# Design review: a minibinder against a DUF465 domain-containing protein

The target is a DUF465 domain-containing protein from Gammaproteobacteria.

Target sequence: MGITSHELHKEFPEYKDRIEELKANDMKFSEKLTRYSELDQEIEGLEQRGGPISDDKMHRLKAWRAQLKDELYQTLTNGK

Starting binder sequence: DSDETEKLIRRIIKAINNIKQFKSSIDKQRTQIRNLAKAFHKHEEDGDDDDDEEDDIEIMLTLSIKSLRKAQQILANKEKNLPRLIQKLLSQ

A model of the two together, with the target as the first chain:
Amino acid sequence: MGITSHELHKEFPEYKDRIEELKANDMKFSEKLTRYSELDQEIEGLEQRGGPISDDKMHRLKAWRAQLKDELYQTLTNGK
Amino acid sequence: DSDETEKLIRRIIKAINNIKQFKSSIDKQRTQIRNLAKAFHKHEEDGDDDDDEEDDIEIMLTLSIKSLRKAQQILANKEKNLPRLIQKLLSQ
Repeated sequence: MGITSHELHKEFPEYKDRIEELKANDMKFSEKLTRYSELDQEIEGLEQRGGPISDDKMHRLKAWRAQLKDELYQTLTNGK
Repeated sequence: DSDETEKLIRRIIKAINNIKQFKSSIDKQRTQIRNLAKAFHKHEEDGDDDDDEEDDIEIMLTLSIKSLRKAQQILANKEKNLPRLIQKLLSQ
């Protein structure tokens, strides 16, 4: 499990405590975080295996991961 | 003594509200999964040239199922803990 990943708390270490609070108490955040984490693992697995995936599909997966991350970040920074 | 009782009551009310929110979210996630499953089967039956969209729907369906399982685990823990808080209040 020594994979480099795009884990949310590693990208936003100053929000670590807020991420933990939201994971336990905010349903929309918890849902998006799970989807983000699973998608990130899928992308990293595909990149390590070099599987037969088109460049277009890889691009769409990475765009989707970026969209989820942006939505999670908006929740972290809204402070509300 | 009355401060501790008030704190316990606040914790119990918050836990009940949070359980309600998680149950509502789980119902919505089940509906989303059913809709994605219908969309997936419709693309299979049409036999379209759009295999990439079917693959994207499959990925969304998989992620949604994993999210539902995680939400169910969180709810189960909250429902396990609520009776303990209630018993603590009643034992005062």

All structures and changes in binding described here are predictions, not measurements.

## p.Ile57Leu

Binder Ile57, in helix 2, has no stable contact with the target. The mutant ranks level with the starting sequence, which remains the working design. Leucine makes no contact either.

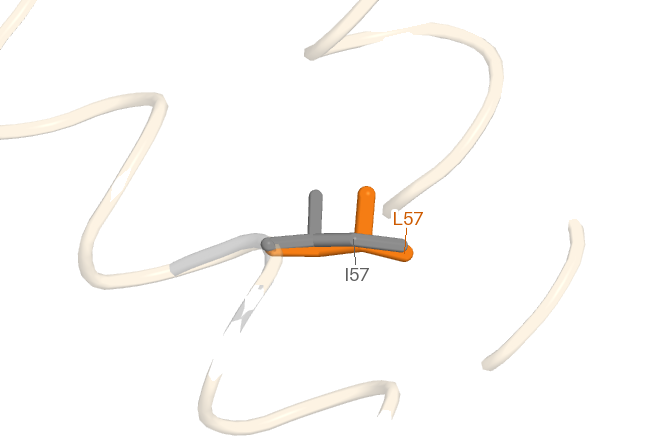
Close-up of p.Ile57Leu, with the old side chain gray and the new one orange; target residues, blue in close-ups, are too distant to appear. Throughout, dashed lines are the polar contacts of just the one model drawn; the discussion ignores those that don't recur across predictions.

## p.Thr62Arg, p.Ser67Val, p.Arg69Gln and p.Ala76Thr

Of these helix 2 residues, only Ser67 touches the target, at Thr34. The mutant ranks far better and becomes the working design.

Val67 rests against target Glu31, Thr34 and Arg35, and Arg62 forms a salt bridge with target Glu42; Gln69 and Thr76 make no lasting contact. Binder Ser25 and Lys28 gain polar contacts with target Glu31, while binder Gln29 leaves that residue and replaces binder Ser64 in hydrogen bonding to target Arg35. Fuller packing and charge pairing probably help, but neither mutation is isolated.

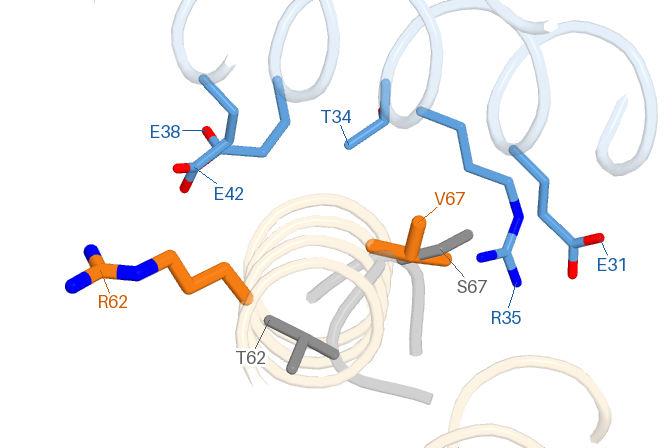
p.Ser67Val and p.Thr62Arg with target Glu31, Thr34, Arg35, Glu38 and Glu42.

## p.Lys88Glu

Binder Lys88, late in helix 2, has no target partner. Reversing its charge leaves the ranking essentially unchanged, and the mutation is not kept. Glu88 is likewise unengaged.

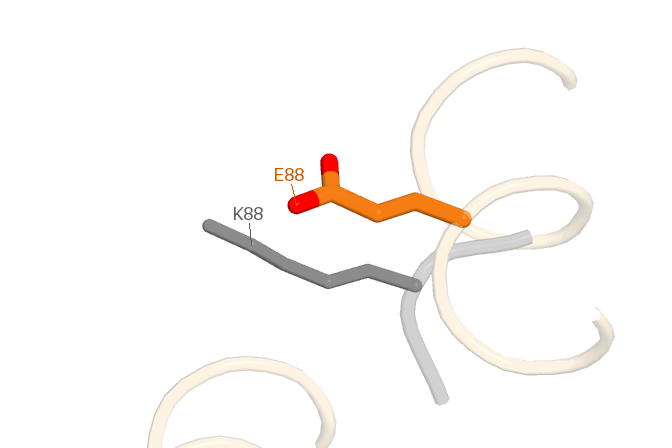
p.Lys88Glu, with no target residue nearby.

## p.Leu63Tyr

In helix 2, Leu63 nestles among target Arg35, Glu38, Leu39 and Trp64. The mutant underperforms badly in silico, so leucine stays. Tyr63 retains only target Glu38 and Leu39, and binder Ile59 loses target Leu61. The larger, more polar ring probably fits this site poorly.

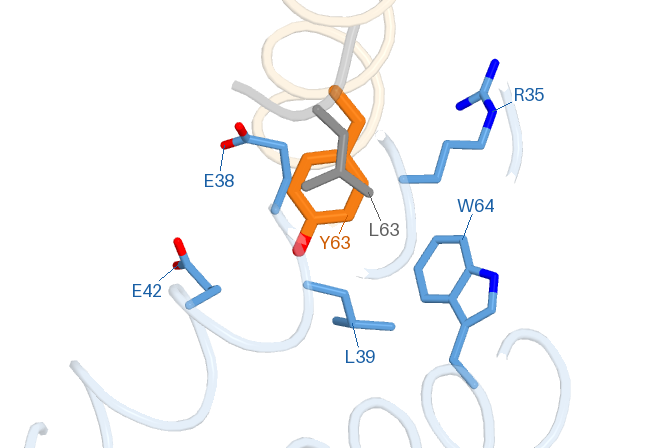
p.Leu63Tyr with target Arg35, Glu38, Leu39, Glu42 and Trp64.

## p.Asp56Asn

Binder Asp56, in helix 2, forms a salt bridge with target Arg60. With asparagine the design ranks worse, and aspartate is retained. Asn56 only grazes target Lys57, although binder Asn18 gains a hydrogen bond to the backbone of target Asn25. Since side-chain size hardly changes, the missing charge is the likely cause.

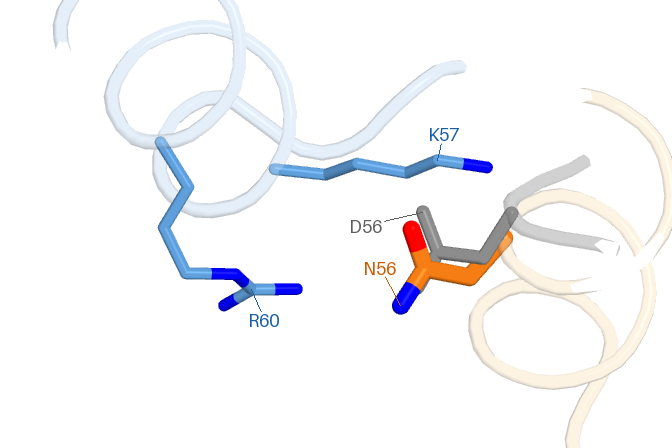
p.Asp56Asn with target Lys57 and Arg60.

## p.Phe22Tyr, p.Ser25Arg, p.Asp56Gln and p.Lys78Ser

In helix 1, Phe22 lies against target Ala24, Met27 and Ser30, while Ser25 touches target Met27 and hydrogen bonds to Glu31. In helix 2, Asp56 pairs with target Arg60, and Lys78 hydrogen bonds to target Asn25 and the Ala24 backbone.

This mutant ranks far worse and is discarded. It cannot be placed reliably on the target, so its contacts are unknown. Crowding near target Met27 and loss of the binder's acidic group are possible causes.

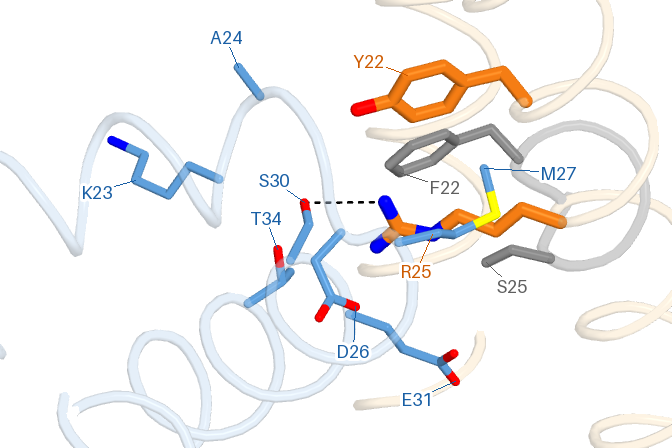
p.Ser25Arg and p.Phe22Tyr with target residues including Ala24, Met27, Ser30 and Glu31.

## p.Lys28Asp

Binder Lys28 reaches from helix 1 to form a salt bridge with target Glu31. The mutant underperforms the working design in silico and is dropped. Asp28 finds no partner, and binder Leu63 loses target Trp64. A short acidic side chain is probably ill suited to facing a glutamate.

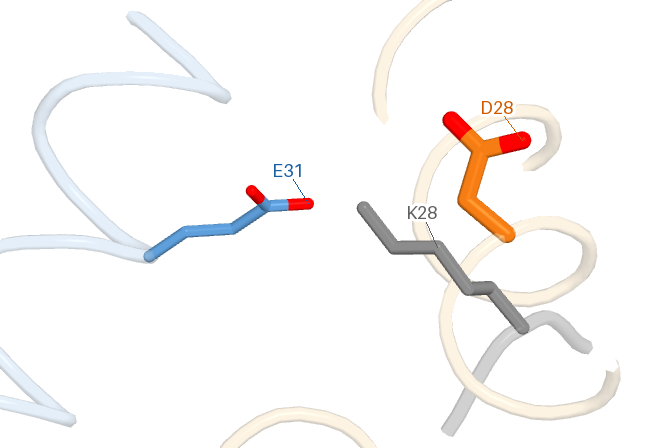
p.Lys28Asp with target Glu31.

## p.Gln21Leu, p.Phe22Leu, p.Lys28Glu and p.Arg62Leu

In helix 1, Gln21 touches target Met27, Phe22 covers target Ala24, Met27 and Ser30, and Lys28 pairs with target Glu31. Arg62 in helix 2 pairs with target Glu42. The combination ranks far worse, and none of it is kept.

The binder shifts. Leu21 only brushes target Met27, Leu22 keeps that residue alone, Leu62 has no partner, and Glu28 pairs with the target's own Lys28. Other contacts rearrange, with binder Ser25 losing target Met27. Thinner packing and loss of the original salt bridges may both contribute.

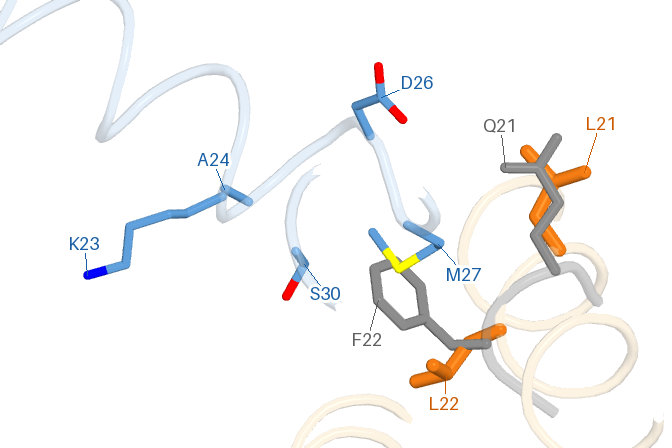
p.Phe22Leu and p.Gln21Leu with target Lys23, Ala24, Asp26, Met27 and Ser30.

## p.Ile59Thr

Ile59, in helix 2, leans on target Leu61. The mutant outperforms the working design in silico and replaces it. Thr59 hydrogen bonds to target Lys57 and contacts Trp64. Binder Asp52 gains packing and a salt bridge with target Arg60, though it also nears the like-charged target Asp56. Threonine's hydroxyl and methyl groups seem to suit this border between charged and nonpolar surface.

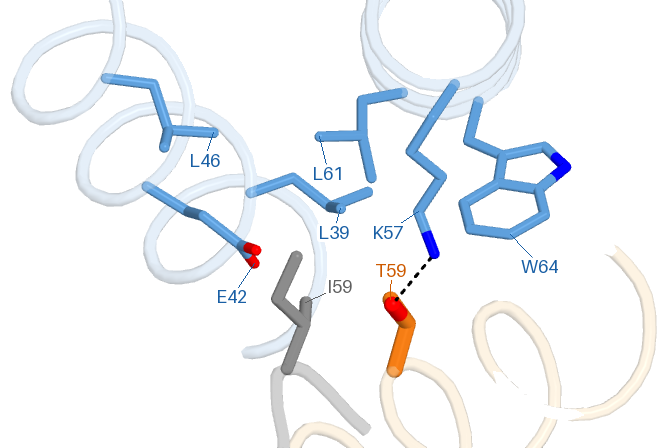
p.Ile59Thr with target residues including Lys57, Leu61 and Trp64.

## p.Arg11Glu

Binder Arg11, in helix 1, makes no persistent target contact. The ranking barely moves, and the working design stands. Glu11 also has no partner, which probably explains the tolerance.

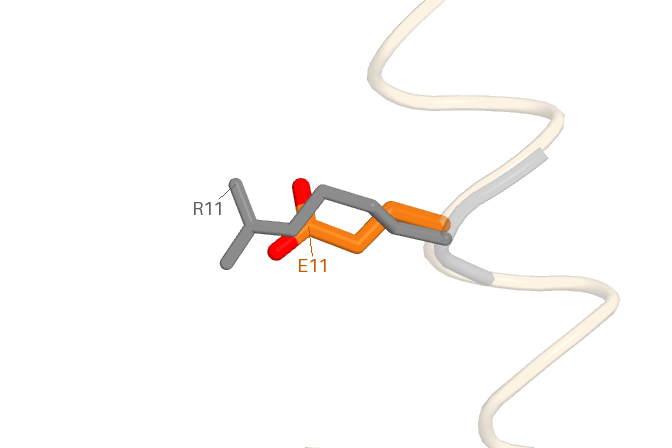
p.Arg11Glu, with no target residue in range.

## p.His43Lys

His43, late in helix 1, does not engage the target. The mutant performs comparably in silico and is not adopted. Lysine adds no contact.

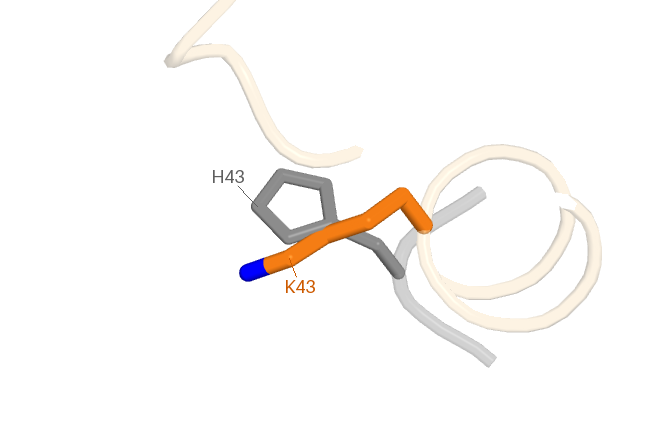
p.His43Lys, with no target residue close enough to show.

## p.Asp55Asn

Asp55, in helix 2, meets target Lys57 through a salt bridge, packing and a backbone hydrogen bond. The mutant ranks about the same, so aspartate stays. Asn55 keeps the backbone bond and adds another hydrogen bond to that lysine, while binder Asp52 loses target Arg60. Hydrogen bonding apparently compensates for the lost charge here.

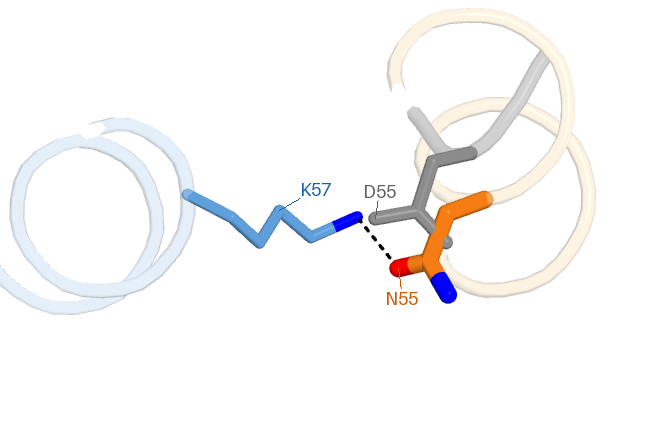
p.Asp55Asn with target Lys57.

## p.Ser64Ile

Ser64, in helix 2, has only glancing contact with target Arg35. With isoleucine the design ranks far worse, and serine is retained. No reliable binding arrangement emerges, so contacts cannot explain the drop; a branched, nonpolar side chain may crowd the arginine.

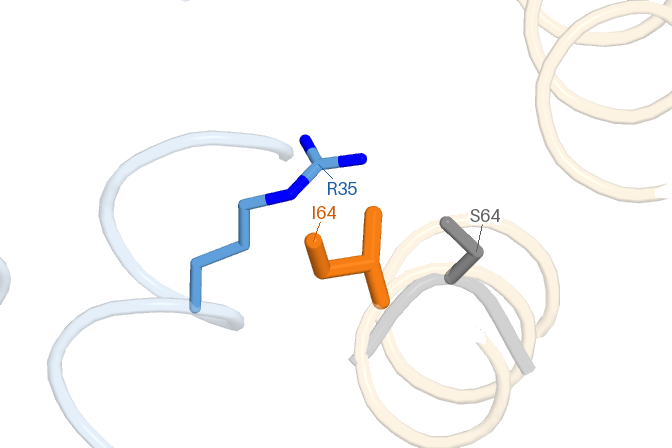
p.Ser64Ile overlaid on the working design's pose, with target Arg35.

## p.Asn18His, p.Gln32Glu, p.Asp56Asn and p.Arg62Asn

In helix 1, Asn18 touches and hydrogen bonds to target Asn25, and Gln32 skims target Arg35. In helix 2, Asp56 now pairs with target Lys57 and Arg60 and touches Trp64, while Arg62 pairs with target Glu42.

The mutant underperforms severely in silico and is set aside. Its placement on the target is uncertain. The earlier cost of p.Asp56Asn alone suggests that it contributes, but the other mutations' effects cannot be separated.

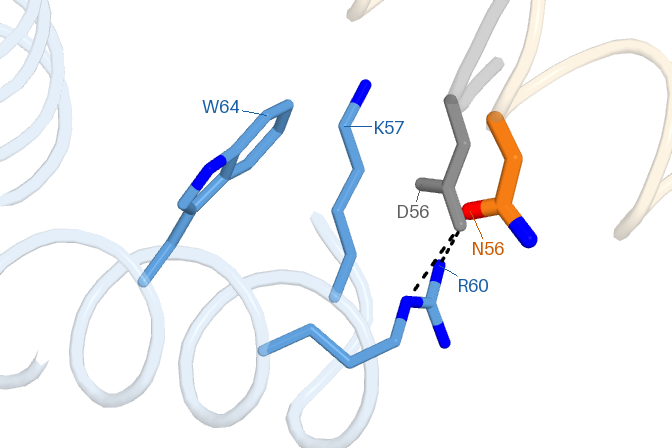
p.Asp56Asn with target Lys57, Arg60 and Trp64.

## p.Arg62Tyr

Binder Arg62 links helix 2 to target Glu42 by a salt bridge. The mutant ranks on a par with the working design, which is unchanged. Tyr62 hydrogen bonds to target Glu38, and binder Leu63 trades target Glu38 for Arg35. The new bond may offset the lost bridge.

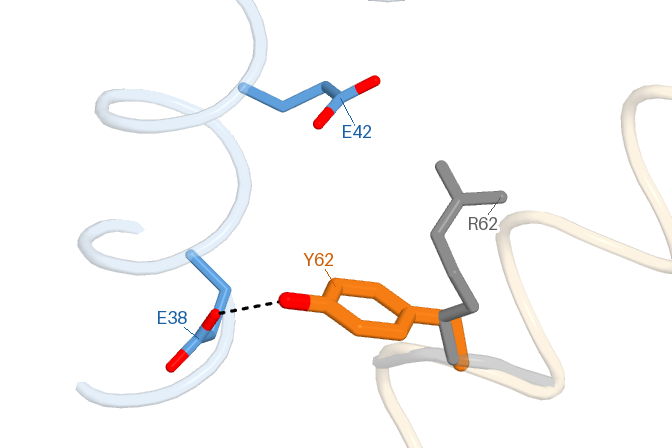
p.Arg62Tyr with target Glu38 and Glu42.

## p.Lys78Tyr

Lys78, in helix 2, hydrogen bonds to target Asn25 and the Ala24 backbone. The mutant ranks far worse and is not carried forward.

Tyr78 keeps only the backbone bond. Binder Phe22 loses target Ala24 and Ser30, and binder Ser25 loses target Glu31, despite new contacts from binder Gln29, Ser64 and Lys70. The bulky ring may disturb how helix 1 sits.

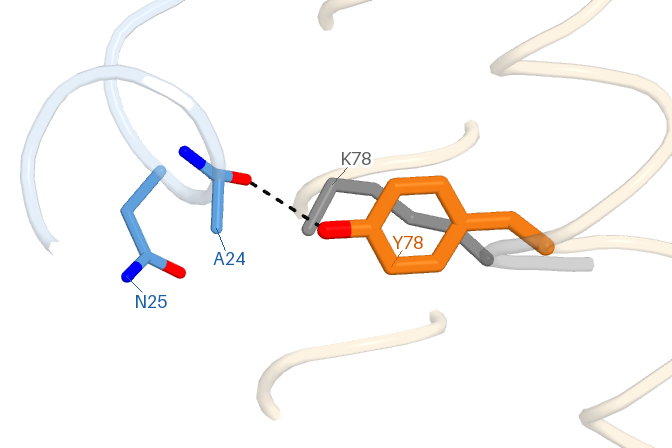
p.Lys78Tyr with target Ala24 and Asn25.

## p.Lys78His

The same binder lysine, bonded to target Ala24 and Asn25, becomes histidine. This mutant ranks better and takes over as the working design.

His78 also keeps only the bond to the target Ala24 backbone, but helix 1 holds its contacts, and binder Gln21 gains a hydrogen bond to the target Asn25 backbone. The smaller ring plausibly fits where tyrosine does not.

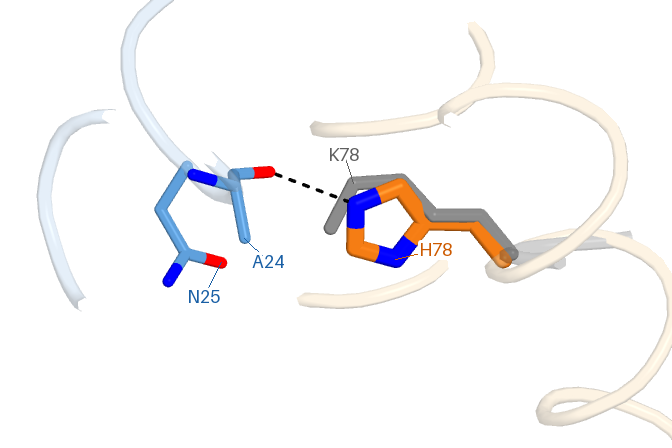
p.Lys78His with target Ala24 and Asn25.

## What the predictions favor

The best design carries p.Ile59Thr, p.Thr62Arg, p.Ser67Val, p.Arg69Gln, p.Ala76Thr and p.Lys78His. It ranks far better than the start, and its interface is confidently predicted.

Final binder sequence: DSDETEKLIRRIIKAINNIKQFKSSIDKQRTQIRNLAKAFHKHEEDGDDDDDEEDDIETMLRLSIKVLQKAQQILTNHEKNLPRLIQKLLSQ

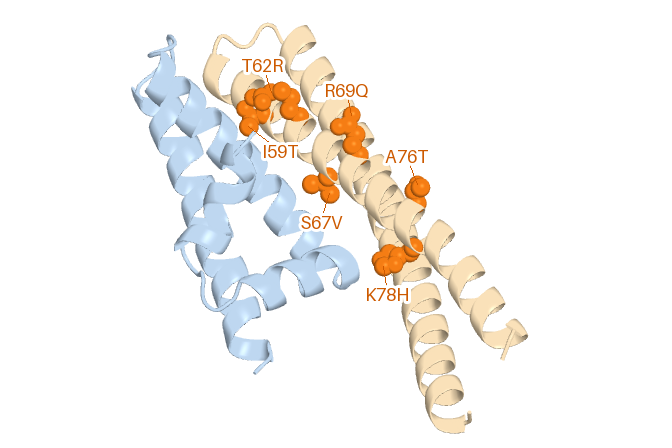
The final complex, with the target pale blue, the binder pale orange and the mutated side chains as orange spheres.

Along binder helix 2, the predictions favor Leu63 against target Glu38 and Leu39, an acidic Asp56 facing target Lys57 and Arg60, the small polar Thr59 beside target Lys57 and Trp64, and a compact hydrogen bond donor, His78, at target Ala24. Binder Val67 fits against target Thr34 and its neighbors, though its benefit is seen only in combination. Binder positions 55 and 62 tolerate the neutral hydrogen bonding residues tried.

Along helix 1, they favor a positive Lys28 opposite target Glu31. Binder Gln21, aromatic Phe22 and small Ser25 around target Met27 also appear worth preserving, on evidence from combined mutations.

The predictions disfavor tyrosine at binder positions 63 and 78, isoleucine in place of the small Ser64, a neutral amide at 56 and an acid at 28. The mutations tried away from the interface, at binder positions 11, 43, 57 and 88, make little predicted difference.